# Reading a nanobody interface on a staphylococcal GAF domain

The target was a GAF domain-containing protein from Staphylococcus, and the sequence used may represent just one domain of it. The binding site centred on a stretch running from a polar loop, through a short helical segment, into a greasier loop, with neighbouring helices adding charged and hydrophobic side chains.

Target sequence: MNSVVATGYFNYQAALEEIREEEQFDFAAIALPEDDSHSAVIKWRHASGNLNNRYQLIVLRPGKGLAGLVIRTGSRMIIDDVNTVLSPNDKLSYPIVLSESLTAMVAIPLWHDNRVYGALLLGQRNGRPLPEGSEEIRINHRLGSFRDEIN

The binder was a 122-residue nanobody, with its three CDR loops and part of its framework facing this site.

Starting nanobody: QVQLQESGGGLVQAGGSLRLSCAVSGSLSSKAALGWYRQAPGKQREFVASILGDGNTSYRDSVKGRFTISRDNAKNTVYLQMNSLKPEDTAVYYCNAEVLIDSEYFGFESYWGQGTQVTVSS

The predicted pose of the binder on its target:
Amino acid sequence: MNSVVATGYFNYQAALEEIREEEQFDFAAIALPEDDSHSAVIKWRHASGNLNNRYQLIVLRPGKGLAGLVIRTGSRMIIDDVNTVLSPNDKLSYPIVLSESLTAMVAIPLWHDNRVYGALLLGQRNGRPLPEGSEEIRINHRLGSFRDEIN
Amino acid sequence: QVQLQESGGGLVQAGGSLRLSCAVSGSLSSKAALGWYRQAPGKQREFVASILGDGNTSYRDSVKGRFTISRDNAKNTVYLQMNSLKPEDTAVYYCNAEVLIDSEYFGFESYWGQGTQVTVSS
Repeated sequence: MNSVVATGYFNYQAALEEIREEEQFDFAAIALPEDDSHSAVIKWRHASGNLNNRYQLIVLRPGKGLAGLVIRTGSRMIIDDVNTVLSPNDKLSYPIVLSESLTAMVAIPLWHDNRVYGALLLGQRNGRPLPEGSEEIRINHRLGSFRDEIN
Repeated sequence: QVQLQESGGGLVQAGGSLRLSCAVSGSLSSKAALGWYRQAPGKQREFVASILGDGNTSYRDSVKGRFTISRDNAKNTVYLQMNSLKPEDTAVYYCNAEVLIDSEYFGFESYWGQGTQVTVSS
């Protein structure tokens, strides 16, 4: 693994668990590219609250899936109700949503300098609503050098 | 043909330890995730721990720090070391293998063992 920002120097797993608990979500995960190339595949490198191990097997090509879209656009994705917003075909394109049975979610781009290097996913199950203020969640040094927006 | 065989279950007092083993026979992709699930009477089967071929692990929050998953690729065996056992850990433990078989639609193929009983007495 050759990503400049995806190293063992920062404990992303511990930070992820803390964010999930503080923000009151059922599920949290971090997607990161395998290396710094623009063609690098994206993997869900850390998860907390997962129902199964399938997140470890998901490999996304650039621009594909939930994480690929967030990384490409640099924009947050907020879905208050997966079942009303995503068609069944859309859910097939977002395997993490299916494998973790998510019914609501917030996906936040992880910026380093002027580039999006990853995505933070926070999800709810069983119709549990997103907590108040979810659209305004800030990363600001909670995940090492990552930020939730450019600047 | 892939087969999974668990061993190492039994009765143990609270605070004690057990080591579960799962022998994998047959040909299984090096990209497969190996893991453990458990099911207590009257409850749904739940994820416990998993390990990829590259050594990356995942744990259920309630067992983190107490349970350790590992694998021995030469013996084609996965282990679950269970320490500081509590009565709520009582369940049938199932070895599992997950293989991604369709990267476009993210199809999965699952293989399960027959289960081994773990009983933790107070």

Residues are numbered sequentially along each chain, without an antibody numbering scheme. Every structure and binding effect described here was computed, and none was measured. A script chose the substitutions, and each variant was built on and compared with the incumbent, the best design up to that point.

## CDR2 and the base of CDR1

S58->H, in CDR2, was predicted to be damaging. The serine had hydrogen-bonded to the target's N50 and Y55 and rested against Y55, whereas histidine only leaned on Q56. The binder's framework suffered too: F47 lost touch with target N52, and D61 and K64 lost their salt bridges to target R20 and E17. A ring in place of a small hydroxyl may have nudged this side of the nanobody out of position. The serine stayed.

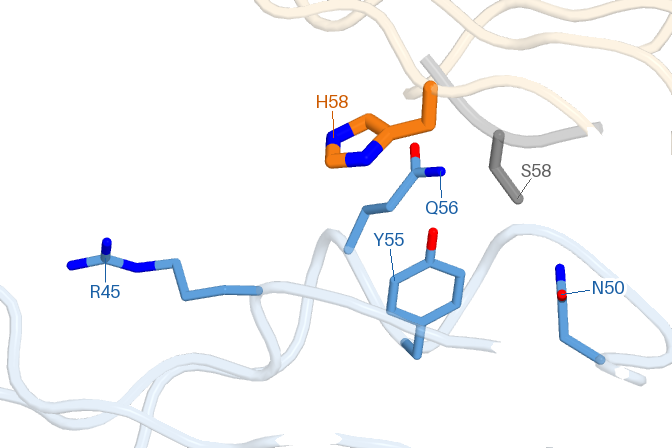
The binder's S58->H beside target R45, N50, Y55 and Q56, with the old side chain in gray, the new one in orange and target residues in blue. These views use one predicted model apiece and draw its polar contacts as dashes; the discussion ignores those that don't recur across predictions.

The CDR1 substitution L34->Y also came out as damaging in the prediction, and was dropped. Leucine and tyrosine alike only grazed the target's N53, so the contacts offered no explanation. This position usually points into a nanobody's core, where a bulky, polar-tipped ring could be hard to house.

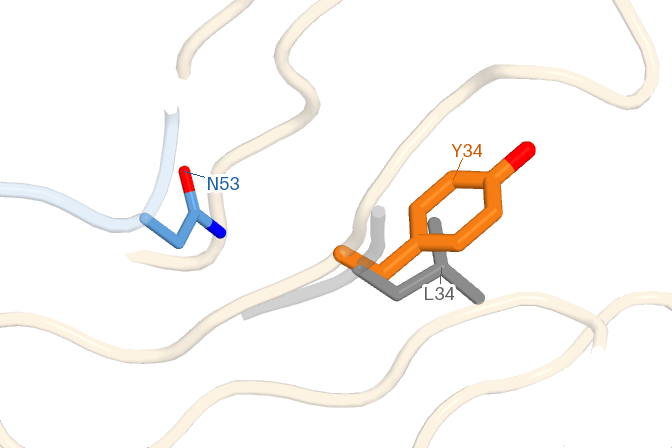
The binder's L34->Y, shown with target N53.

G55->D, in CDR2, was predicted to be advantageous. Neither glycine nor aspartate held a steady contact with the target, but the binder's adjacent N56 began to hydrogen-bond to target Q56 and pack against it. Aspartate suits many tight turns, and it may have settled the loop in a shape that presented its neighbour better. This variant became the incumbent.

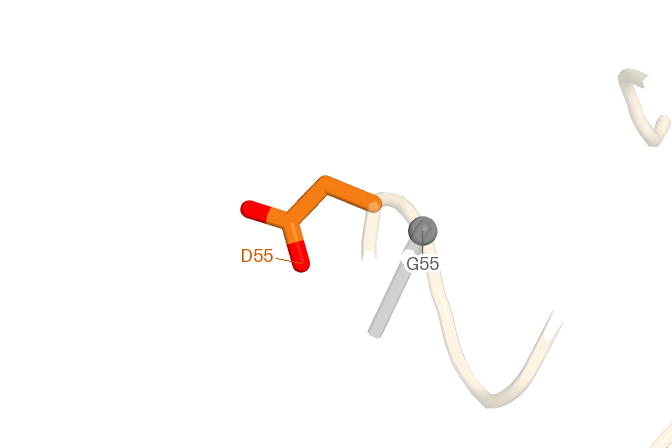
The binder's G55->D, with no target residue near enough to draw.

## Hydrophobic contacts and their surroundings

In CDR3, F106->V was predicted to be severely damaging. The phenylalanine had lain against the target's L60 and P95, while valine reached only P95. Both side chains are hydrophobic, so the likely difference was reach: a broad ring could span a patch that a short, branched group could not. Phenylalanine was retained.

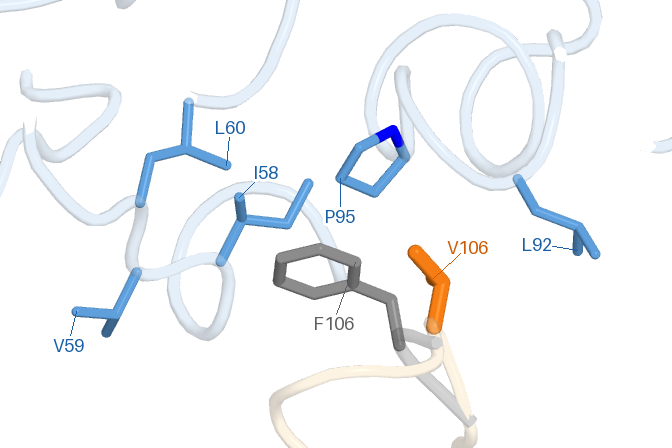
The binder's F106->V near target I58, V59, L60, L92 and P95.

Conservative as it looked, L52->I in CDR2 was also predicted to be highly damaging. Isoleucine touched target Q56 and L57 just as leucine had, but the binder's N56 no longer packed against Q56. Moving the branch point closer to the backbone may have disturbed the local fit, although the contacts only partly explained so large a penalty. The incumbent kept its leucine.

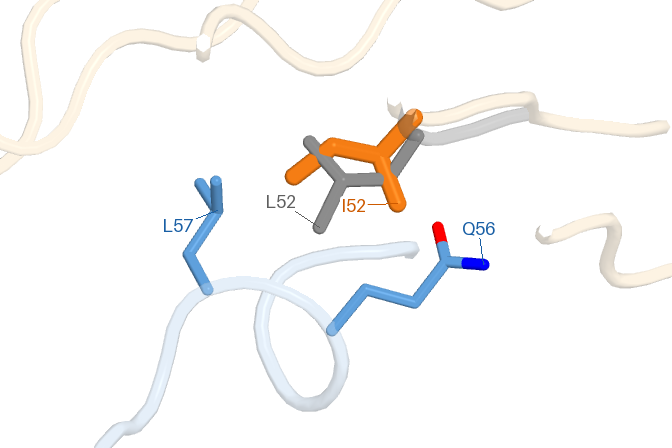
The binder's L52->I next to target Q56 and L57.

The prediction for G107->K, in CDR3, was advantageous. Neither residue made a lasting contact with the target, leaving the gain unexplained at the interface. One possibility is that replacing a flexible glycine steadied the loop between the binder's F106 and F108. The lysine was carried forward alongside D55.

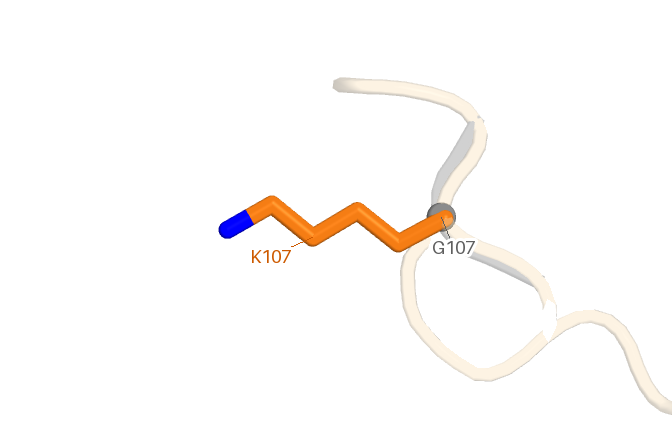
The binder's G107->K, with no target residue close enough to appear.

Back in CDR1, L34->I was predicted to be tolerated, with no clear gain or loss. Like leucine, isoleucine merely brushed target N53. Together with the tyrosine result, this suggested a position suited to a medium-sized aliphatic side chain, probably for the sake of the nanobody's own packing. The incumbent was unchanged.

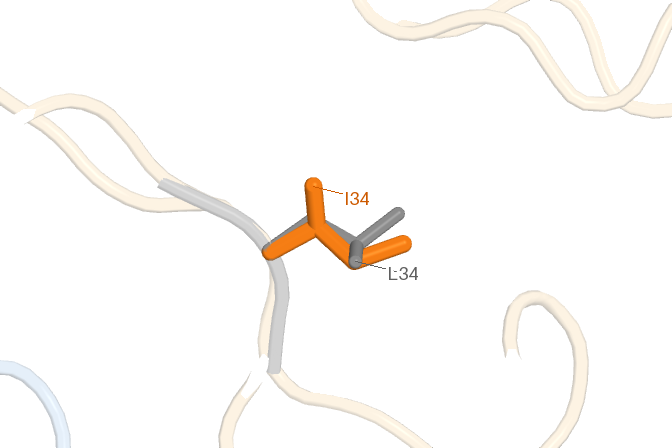
The binder's L34->I, with no target residue within drawing range.

## Around the target's short helix

T57->P, in CDR2, was predicted to be damaging and was not kept. Threonine had made only glancing contact with target Y55 and Q56, and proline made no steady contact at all. The larger losses were nearby: the binder's L52 came away from target L57, and its N56 gave up both hydrogen bonding and packing with Q56. Proline restricts the backbone and lacks an amide hydrogen, so it plausibly distorted the segment carrying these residues.

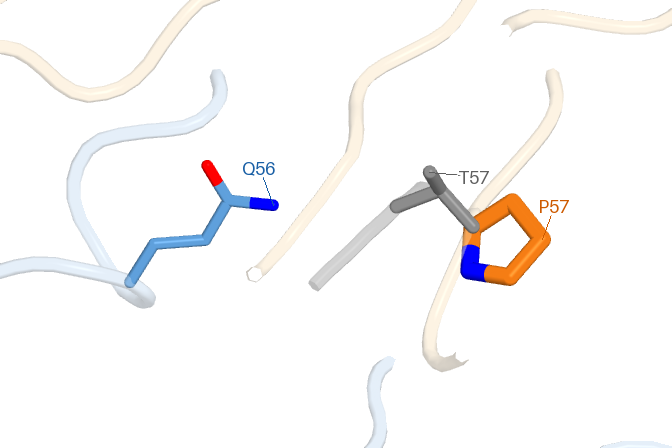
The binder's T57->P beside target Q56.

At the base of CDR3, N96->R was likewise damaging by prediction. Asparagine had hydrogen-bonded to target N53, whereas arginine brought a positive charge close to target R54. The binder's E98 gained packing on L57 but lost it on N53, and its S110 stopped hydrogen-bonding to R54. Charge repulsion and extra length probably unsettled this polar cluster, and the asparagine remained.

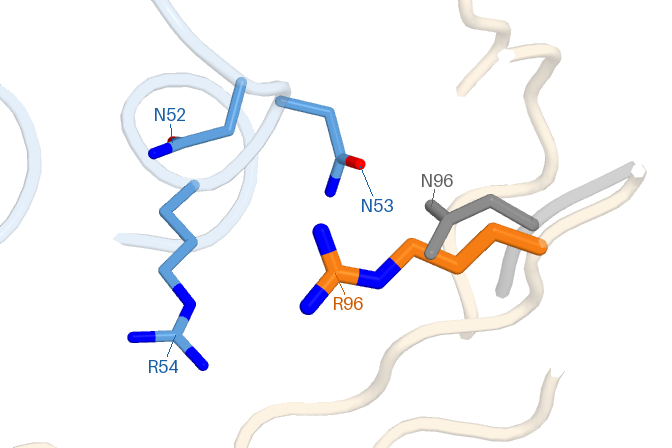
The binder's N96->R facing target N52, N53 and R54.

A33->S, in CDR1, was predicted to be advantageous. Alanine had simply rested on target L57. Serine preserved that contact, packed against N53, and hydrogen-bonded to N53 and Q56, with its backbone also bonding to N53. A hydroxyl adds little bulk, and it seems to have been enough to engage the target's amide side chains without crowding them. The new incumbent carried S33, D55 and K107.

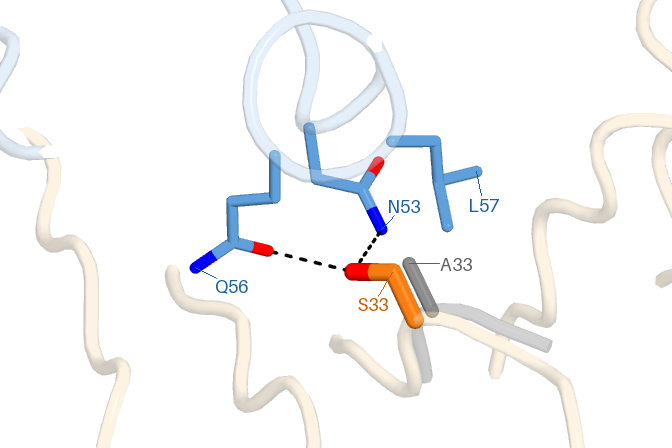
The binder's A33->S among target N53, Q56 and L57.

The CDR2 variant T57->N was predicted to be tolerated, performing about as well as the incumbent without replacing it. Asparagine skimmed target Y55 and Q56 much as threonine had. That supported the idea that proline's trouble had come from the backbone, with the threonine side chain itself contributing little.

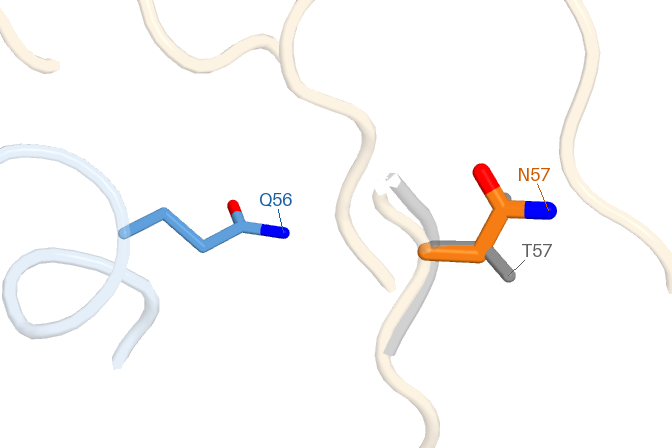
The binder's T57->N next to target Q56.

## Facing the target's N53 and Q56

S50->D, at the start of CDR2, was predicted to be severely damaging. Serine had nestled against target N53 and hydrogen-bonded to Q56. With aspartate, the complex could not be modelled with confidence, so no new contacts could be trusted. A larger, charged group may have been too costly to bury here, and the variant was discarded.

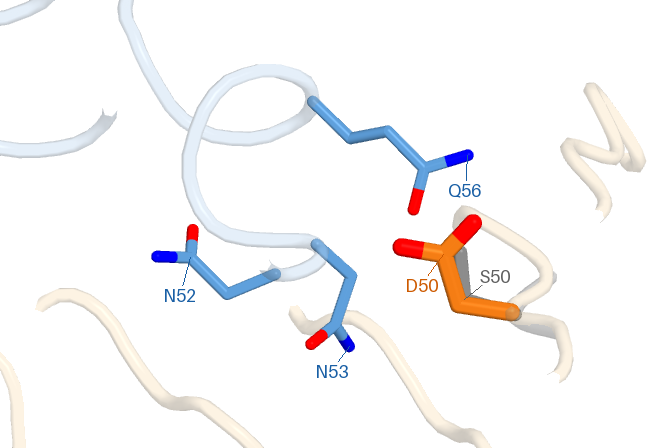
The binder's S50->D, with the variant laid onto the earlier design's pose, near target N52, N53 and Q56.

A hydrophobic replacement, S50->L, was also strongly damaging in the prediction. Again no reliable binding arrangement emerged. Leucine carries no charge, so charge alone could not account for both results. Each replacement was bigger than serine and lacked its hydroxyl, which pointed to a tight space needing a small hydrogen-bonding group. S50 stayed.

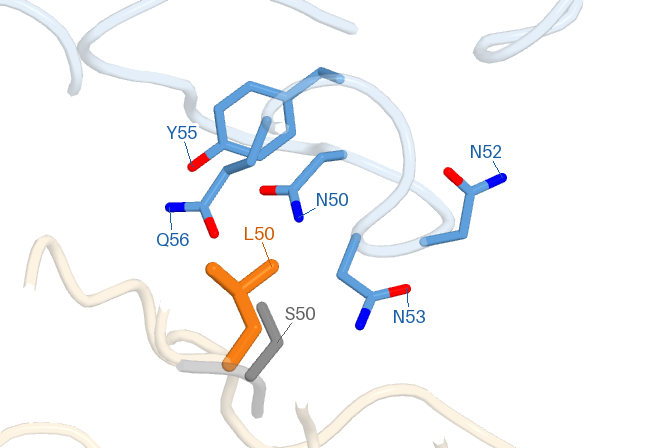
The binder's S50->L with target N50, N52, N53, Y55 and Q56.

In CDR1, S33->N was predicted to be very damaging. Asparagine still hydrogen-bonded to target Q56 and packed against N53 and L57, now pressing on Q56 as well. However, serine's bonding to N53 gave way to a bond with that residue's backbone, and the binder's E98 lost its packing on N53. Since alanine had been workable and serine better, asparagine was probably too large, however plausible its contacts looked. Serine was retained.

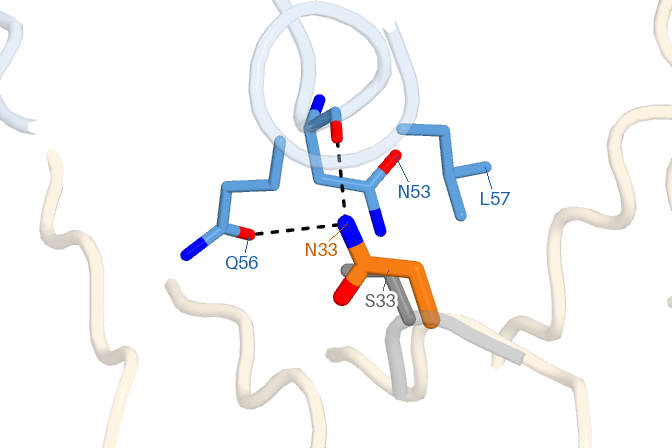
The binder's S33->N against target N53, Q56 and L57.

## The loops flanking the target's L57

For K31->I, in CDR1, the predicted effect was heavily damaging. Lysine had only just reached target L57, and isoleucine had no steady partner, yet the interface rearranged. The binder's A32 gained contact with L57 and its S58 with Q56, but S33 lost its backbone bond to N53 and its hydrogen bond to Q56. In the framework, F47 left target L51, and D61 approached the similarly charged E17. A branched hydrophobic residue may have reshaped CDR1 and shifted the whole nanobody. The lysine was kept.

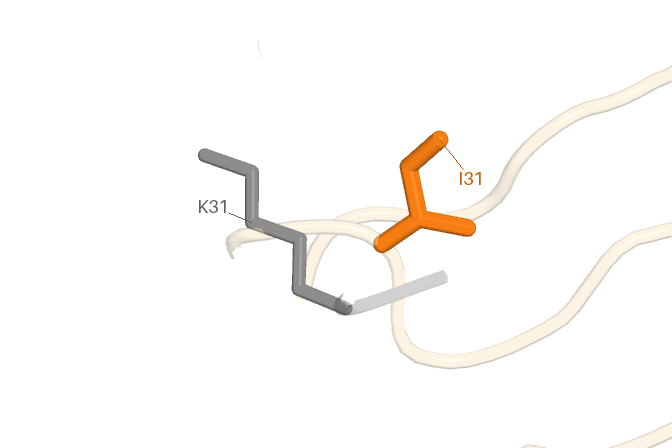
The binder's K31->I, with the old binder laid onto the new pose and no target residue near enough to draw.

F108->W, in CDR3, was predicted to be tolerated. Tryptophan maintained phenylalanine's packing on target R54 and L57 and extended to I58. There appeared to be room for the larger ring, but the added contact brought no clear benefit, so the incumbent stood.

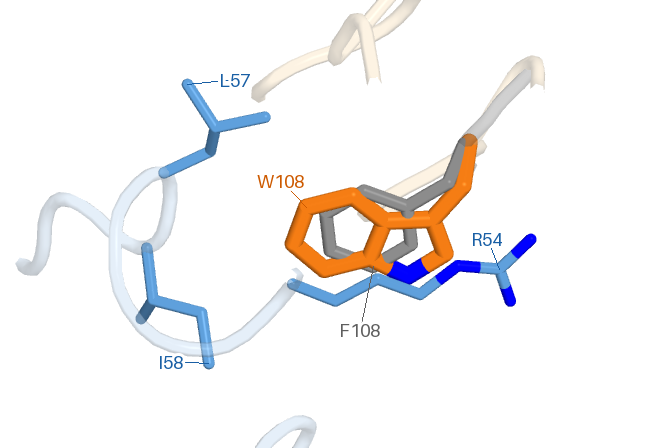
The binder's F108->W alongside target R54, L57 and I58.

## What this target asks of a binder

The best design overall combined A33->S + G55->D + G107->K. It was predicted to be far better than the starting nanobody, with a confidently modelled interface, even though only S33 among the new residues made steady contact with the target.

Final nanobody: QVQLQESGGGLVQAGGSLRLSCAVSGSLSSKASLGWYRQAPGKQREFVASILGDDNTSYRDSVKGRFTISRDNAKNTVYLQMNSLKPEDTAVYYCNAEVLIDSEYFKFESYWGQGTQVTVSS

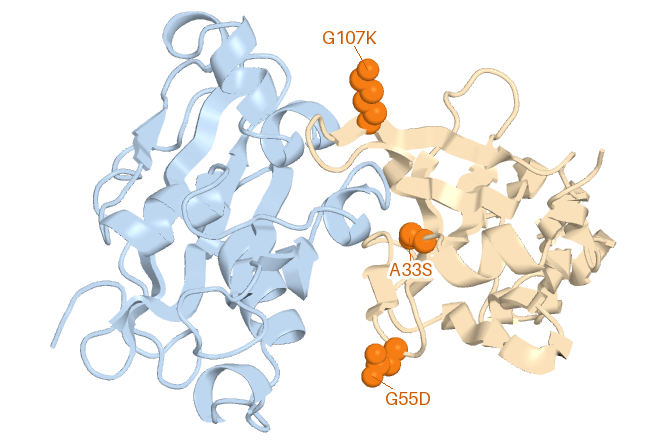
The whole final complex, with the target in pale blue, the binder in pale orange and the side chains that differ from the start as orange spheres.

The predictions favored small polar side chains around the target's N50, N53, Y55 and Q56: serine at binder positions 33, 50 and 58, supported by N56 and N96. Around that centre, they favored leucine at binder position 52 against target Q56 and L57, phenylalanine at 106 across L60 and P95, and either phenylalanine or tryptophan at 108 over R54 and L57.

Other modelled contacts were never tested by substitution. The binder's Y37 and F47 covered the target's L51 to N53 stretch, E98 and S110 held R54, and D61 and K64 paired with R20 and E17.

Away from direct contact, the predictions favored aspartate at binder position 55, lysine at 31 and 107, and leucine or isoleucine at 34. They argued against enlarging the three serines, placing a positive charge near target R54, shrinking the binder's F106, putting proline at 57, or introducing isoleucine at 31 or 52.